# Fitting a helical minibinder to a Clostridium head-tail adaptor protein

A surface made of strands and loops, with greasy and charged side chains intermixed, poses an awkward chemical problem. A binder has to cover the hydrophobic groups without stripping water from charges it cannot pair. Here that surface belongs to a head-tail adaptor protein from Clostridium, and the binder is a helical miniprotein of 93 residues.

The target sequence, which may be one domain of the protein: MNDMKNRKINILHYVEYENELGETDKKLDYLVKNIWAYYRHATTKETQQAIIANTEVQAVFKINWRNDIDLDCIIEYNGKKYYITDIDDLEGYKSDLKITAYTKDNYNENN

The starting binder: NNLTPEELEELKAKQFLKKPLLAQNIARHDIYSKDFKEAAKYVKEFESLIKEFEKKFPKYKKDLVKFKKILKGFQKTLKKQEEREKKKNGGNN

Folding the sequences together gives this model.
Amino acid sequence: MNDMKNRKINILHYVEYENELGETDKKLDYLVKNIWAYYRHATTKETQQAIIANTEVQAVFKINWRNDIDLDCIIEYNGKKYYITDIDDLEGYKSDLKITAYTKDNYNENN
Amino acid sequence: NNLTPEELEELKAKQFLKKPLLAQNIARHDIYSKDFKEAAKYVKEFESLIKEFEKKFPKYKKDLVKFKKILKGFQKTLKKQEEREKKKNGGNN
Repeated sequence: MNDMKNRKINILHYVEYENELGETDKKLDYLVKNIWAYYRHATTKETQQAIIANTEVQAVFKINWRNDIDLDCIIEYNGKKYYITDIDDLEGYKSDLKITAYTKDNYNENN
Repeated sequence: NNLTPEELEELKAKQFLKKPLLAQNIARHDIYSKDFKEAAKYVKEFESLIKEFEKKFPKYKKDLVKFKKILKGFQKTLKKQEEREKKKNGGNN
């Protein structure tokens, strides 16, 4: 891989808890903070598969392999939240994870 | 080539479900971050995508069970927050 992991990101995930009504619910919590990642804007080809209203930018992240990231995780980078659409383990060699994600235009502009 | 029409429809339904999953993820994050204006926008998108799936893929309604439960939870949370804002504004203003 010639791609440098020179950007710091946080990864959030949802954890289950029992709410005040005794119902099973989920809350967002940090899975890992301040890990190194490669970052670039997604190509047009990469953006065509899953778009909803009000998403602006598709991005590609690459991180060291780990087994605790799923499609429900959220990447926090440079004050923006990126919502994951695809995770590619690059043929299962446990080297890197390639993550395709989307950000929204108007999420909390001060982050 | 080797997919029956039924198998192809199931594949299309599964591919479609990526959309409400994304909307759910964004809405949940907005709610947890207390960004309720943005949350309301994505909860409406989530609801719209659930209705569209149900219309396009009625045979696959069972795949919506979890989504519908989560949608109800989001709507309940937003309604509570809206009521809190009414009381706050009426009491201060």

All structures and binding effects here come from computation, not measurement. Each trial mutates the parent, meaning the best design so far, and is judged against it. The starting binder has no reliably predicted placement on the target.

## Helix 1 and the supporting helices

In trial 1, when you put D30N and L49E into the binder, predicted affinity for the target falls. The first mutation removes a negative charge from helix 1, and the second replaces a hydrophobic side chain on helix 2 with an acid. Neither design docks convincingly, so contacts cannot explain the drop. The starting binder remains the parent.

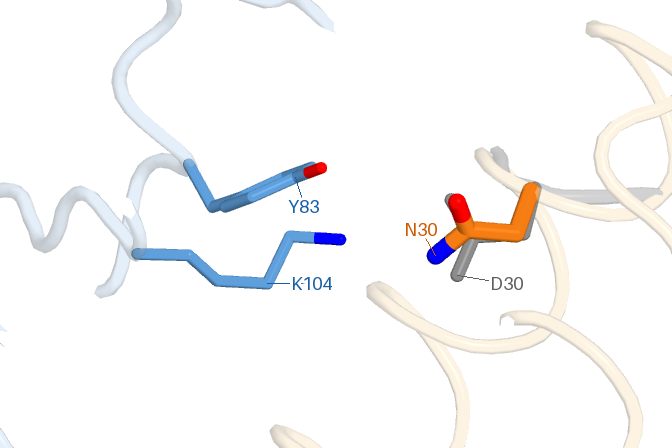
Binder D30N near target Y83 and K104, with the old binder laid onto the new pose; in the close-ups the old side chain is gray, the new one orange and target residues blue. Dashes in these pictures mark polar contacts in a single prediction; the description keeps to bonds found in a majority of the models.

Trial 2 makes Y32K, and as a result predicted affinity is lost. An aromatic ring on helix 1 gives way to a flexible, positively charged chain. The ring may offer useful packing surface, but without a trustworthy pose that is a guess. The tyrosine stays.

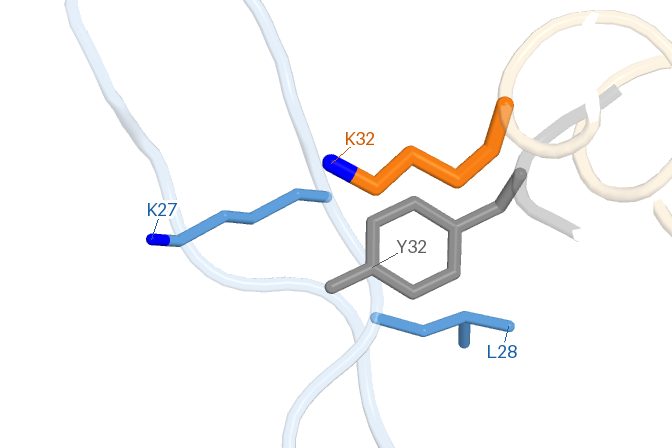
Binder Y32K with target K27 and L28.

Trial 3 introduces K19D, and the modelled interaction is essentially undisturbed. Reversing this charge on helix 1 leaves the placement as uncertain as before, and the parent keeps its lysine.

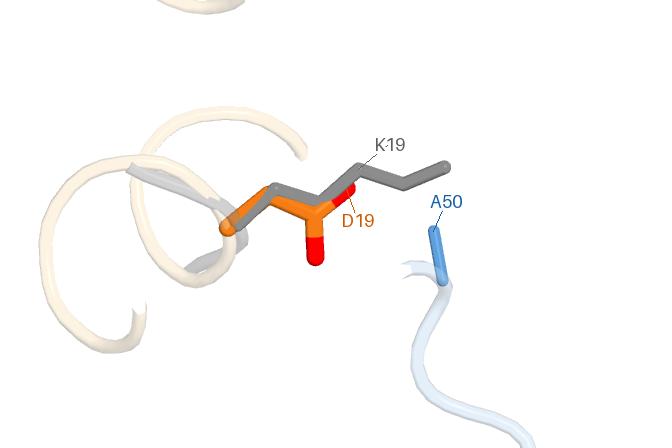
Binder K19D near target A50, with the old binder laid onto the new pose.

When you put Q15E, P20I and K88A into the binder in trial 4, predicted affinity rises sharply. A well-defined pose now appears, with helix 1 lying against the target's strands. Yet none of the new residues holds a steady contact with the target, so the benefit is probably indirect. Proline lacks the backbone amide hydrogen that a helix needs, and replacing it may let helix 1 present a more regular face. The added acid and the alanine on helix 3 arrive with it, however, so the credit cannot be divided. All three mutations carry forward.

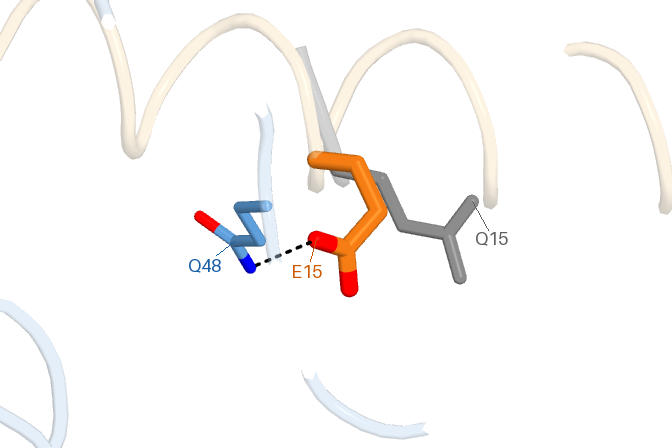
Binder Q15E near target Q48, with the old binder laid onto the new pose.

## The face of helix 1 and its neighbor on helix 2

As a result of R28Y in trial 5, predicted affinity is neither gained nor lost. The parent's arginine lies against target Y14 and forms a salt bridge with target D72. Tyrosine keeps the packing and trades the bridge for a hydrogen bond to target K26, while binder Y32 loses its contact with target Y14. The exchanges seem to cancel, which suggests that the salt bridge is replaceable. The parent is unchanged.

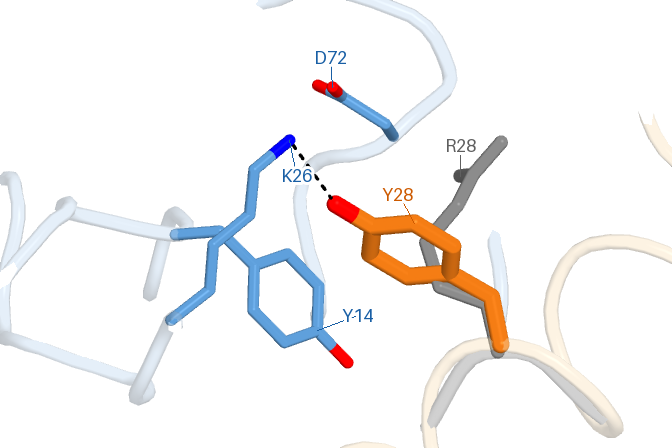
Binder R28Y with target Y14, K26 and D72.

Due to A23Q in trial 6, the modelled interaction is severely undermined. The alanine has no persistent contact with the target, yet with glutamine there the binder no longer finds a definite pose. No lost alanine contact explains this. The position may simply have too little room for a longer, polar side chain. Alanine is retained.

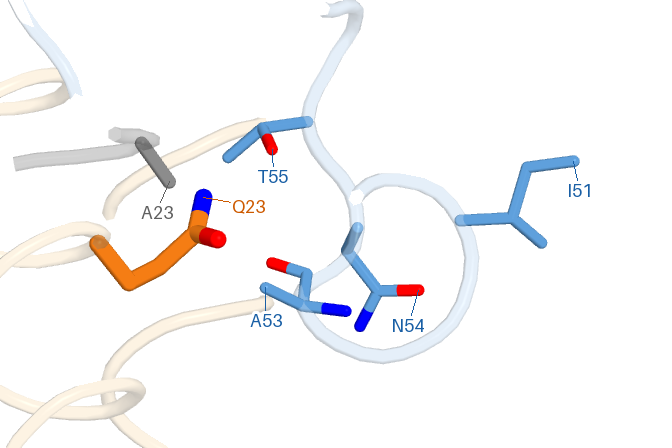
Binder A23Q with target I51, A53, N54 and T55.

In trial 7, when you put I26F into the binder, predicted affinity rises. Isoleucine already rests on target Y83 and K104, and phenylalanine keeps both while reaching target Y107. A broad, flat ring plausibly suits a patch built from tyrosines and the hydrocarbon stem of a lysine. The binder also resettles, bringing its E15 against target A53, its K18 against target T85 and its L22 against target Y107. In exchange, binder N25 gives up a hydrogen bond to the backbone of target I84, and binder E45 leaves target I52. This variant becomes the parent.

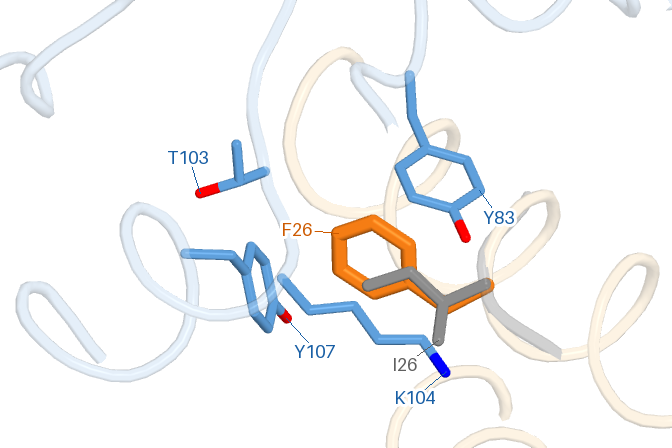
Binder I26F with target Y83, T103, K104 and Y107, the old binder laid onto the new pose.

Trial 8 makes Y42Q, and a great deal of predicted affinity is lost. From helix 2, the tyrosine leans on target K104 and hydrogen-bonds to target N108, whereas glutamine only grazes that lysine. The pose moves, binder L22 and F26 both lose target Y107, and binder N25 loses its hydrogen bond to the backbone of target L71. The ring appears to help brace helix 1 in position, and it stays.

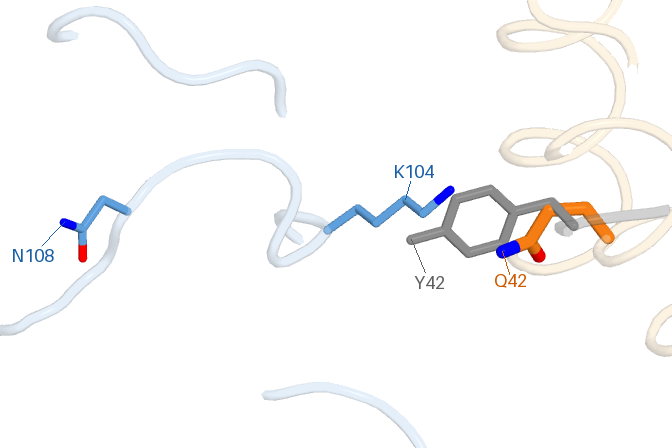
Binder Y42Q with target K104 and N108.

Due to L22I, F26I and H29V in trial 9, the computed interaction is badly undermined. These positions form a stripe along helix 1. In the parent, L22 sits among target Y83, T85, Y102 and Y107, with binder F26 next along the stripe. Binder H29 nestles against target I74, K81 and Y83, hydrogen-bonds to that tyrosine, and makes a backbone hydrogen bond with target Y14. The variant has no dependable pose. All three replacements are beta-branched, which may both weaken the helix and spoil its fit, though no single one can be blamed. None is kept.

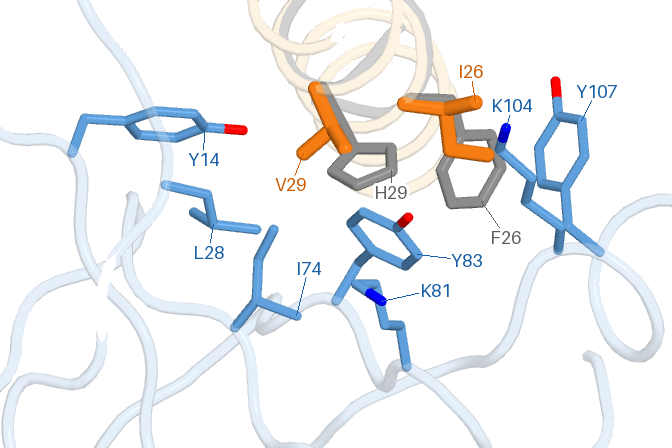
Binder H29V and F26I with target Y14, L28, I74, K81, Y83, K104 and Y107, the variant laid onto the parent's pose.

## The early and middle turns of helix 1

When you put L21D into the binder in trial 10, predicted affinity falls steeply. The leucine makes a hydrophobic contact with target L71, while the shorter, charged aspartate finds no stable partner. Nearby, binder K18 comes off target T85, binder L22 comes off target Y83, and binder N25 loses its bond to the target L71 backbone. Binder Y42 does gain target Y107, but that evidently cannot compensate. This spot seems to need a nonpolar side chain, and the parent keeps leucine.

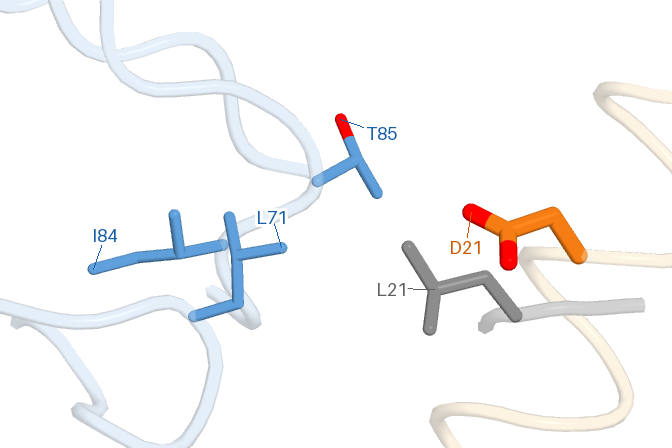
Binder L21D with target L71, I84 and T85.

As a result of L11N and F26L in trial 11, much predicted affinity is lost. Binder L11 only brushes target I52, and asparagine makes no lasting contact. At position 26, leucine meets target Y102 in place of the ring's partners, target Y83, K104 and Y107. The binder slides, setting its K19 on target I51 and its R28 and H29 on target D72, while losing contacts that include its L22 with target Y83. Losing the ring is the likelier cause, but the trial does not isolate it. Both mutations are dropped.

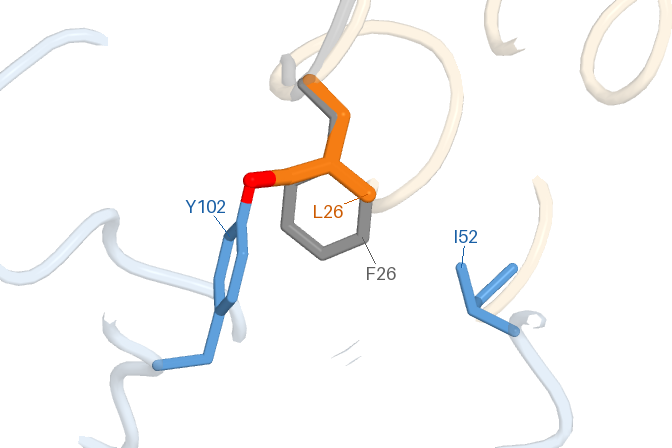
Binder F26L with target I52 and Y102, the old binder laid onto the new pose.

Trial 12 combines K12A, E15K and L22E, and the modelled interaction is greatly weakened. The parent's K12 hardly reaches target I52, while its E15 touches target A53 and hydrogen-bonds to target T55. Its L22 is surrounded by target Y83, T85, Y102 and Y107. After mutation, no placement is convincing. Burying a carboxylate among those rings is probably costly, though the charge reversal at position 15 and the lost lysine may also contribute. The parent stands.

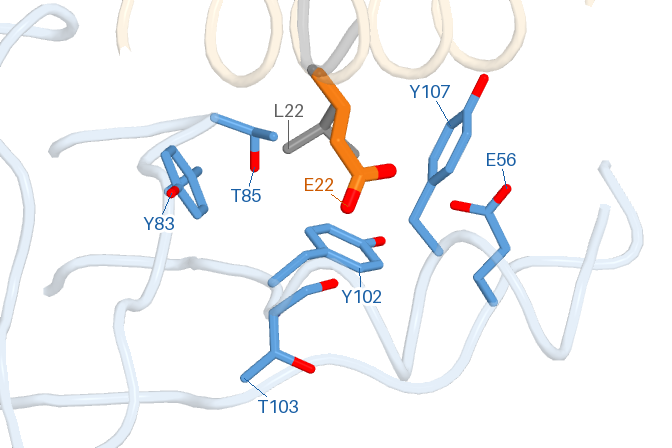
Binder L22E with target E56, Y83, T85, Y102, T103 and Y107, the variant laid onto the parent's pose.

In trial 13, when you put L11Y, K19H and Y42D into the binder, expected affinity falls a long way. Position 11 exchanges a glancing contact with target I52 for one with target Q49. Histidine 19 settles on target A50 and I52, replacing the lysine's hydrogen bond to target N111. Aspartate 42 forms a salt bridge with target K104, but sacrifices the tyrosine's packing and its bond to target N108.

As the binder moves, its F26 gains target E56, but its E15, L22 and N25 lose target A53, Y107 and L71, respectively. Taken with Y42Q, this suggests that even a complementary charge is a poor substitute for the ring at position 42. None of these mutations carries forward.

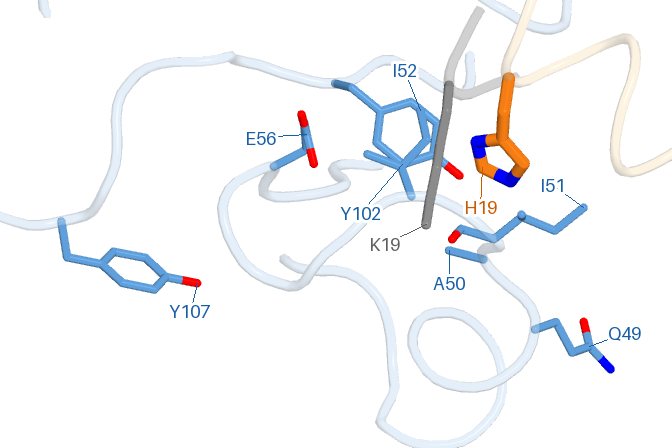
Binder K19H with target Q49, A50, I51, I52, E56, Y102 and Y107.

## Around target D72, I52 and K104

As a result of R28M and E45I in trial 14, predicted affinity is gained. Methionine preserves the packing against target Y14 without the salt bridge to target D72, consistent with what R28Y suggests. On helix 2, glutamate 45 touches and hydrogen-bonds to target Y107, whereas isoleucine finds a hydrophobic partner in target I52. The pose adjusts so that binder K18 gains target D86 and binder F26 gains target E56. Binder L22 and F26 let go of target Y107, and binder E15 leaves target A53. Both mutations put nonpolar side chains against hydrophobic surface, and either or both could account for the gain. The pair defines the new parent.

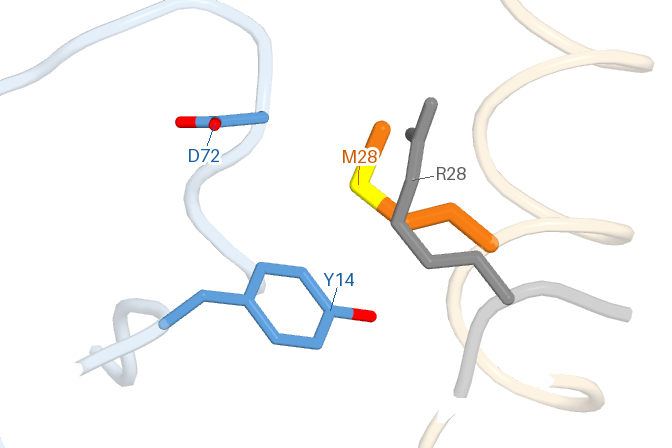
Binder R28M with target Y14 and D72.

Due to E15A and D30V in trial 15, the computed interaction is undermined. In this parent E15 has no regular partner, and alanine just skims target Q49. Binder D30, however, forms a salt bridge with target K104, which valine scarcely reaches. Binder L22 picks up target I52, while binder K18 loses target T85. The missing charge pair is the most direct explanation, although E15A is not ruled out. The parent keeps both acids.

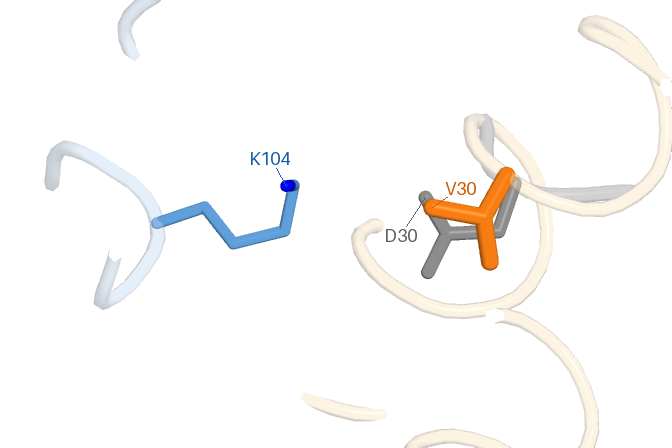
Binder D30V with target K104.

When you put N25R into the binder in trial 16, predicted affinity falls sharply. Locally the arginine looks attractive: it keeps the hydrogen bond to the backbone of target L71, lies against that residue, and adds a salt bridge with target D72. Binder H29 also engages target Y14 more closely, and binder L22 gains target I52. But binder L21 loses target L71, and binder K18 loses target T85 and D86. The bulky arginine may make its contacts at the expense of more valuable packing by its neighbors. Asparagine stays.

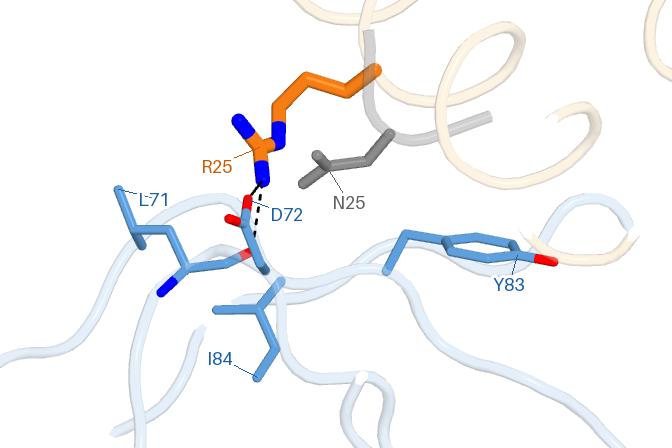
Binder N25R with target L71, D72, Y83 and I84.

## Helix 3

As a result of V65I in trial 17, predicted affinity is little changed. Neither side chain keeps contact with the target, so a slightly larger hydrophobic residue on helix 3 appears to be tolerated. Binder K19 gains a contact with target A50 without evident benefit, and the parent is retained.

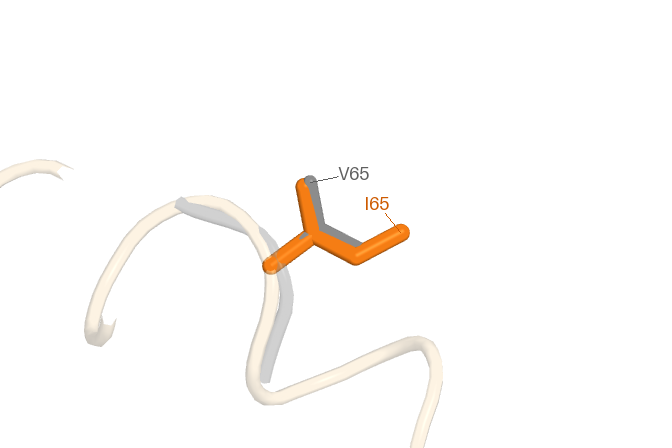
Binder V65I, with no target residue close enough to be drawn.

## The interface as a whole

The best design is the one from trial 14, carrying Q15E, P20I, I26F, R28M, E45I and K88A. It has a confidently modelled interface and is predicted to bind far better than the starting binder.

Its sequence: NNLTPEELEELKAKEFLKKILLAQNFAMHDIYSKDFKEAAKYVKIFESLIKEFEKKFPKYKKDLVKFKKILKGFQKTLKKQEEREKKANGGNN

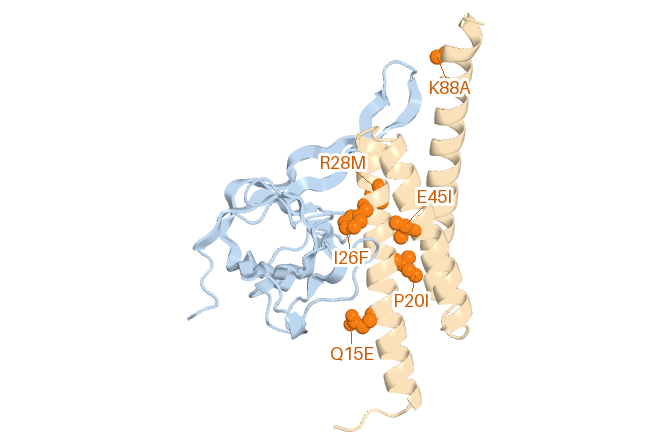
The whole final complex, with the target pale blue, the binder pale orange and the side chains that differ from the start as orange spheres.

The predictions favor a binder whose helix 1 lays a hydrophobic stripe across the target's strands. Binder L21 covers target L71 and T85, and binder L22 fits among target I51, Y83, T85 and Y102. Position 26 favors an aromatic ring against target Y83 and K104, while binder H29 continues the stripe toward target Y14, K81 and Y83. From helix 2, a tyrosine at position 42 spans target I52 and K104. Nonpolar residues at binder positions 28 and 45, facing target Y14 and I52, are favored as a pair.

Around this core, the models prefer a compact hydrogen-bonding residue at binder position 25, a small one at 23, and probably an acid at 30 to meet target K104. Binder K18 rests on target T85 and D86, and binder Y32 on target Y14 and K26. Binder K34 and R84 form salt bridges with target D25 and E23, respectively, though no trial tests them.

The predictions argue against an acid at binder position 21, bulk at 23 or 25, and loss of the ring at 42. Less directly, because the evidence comes from combined mutations, they also disfavor charge at 22 and proline within helix 1. Above all, they favor preserving the central packing over adding a salt bridge that disturbs it.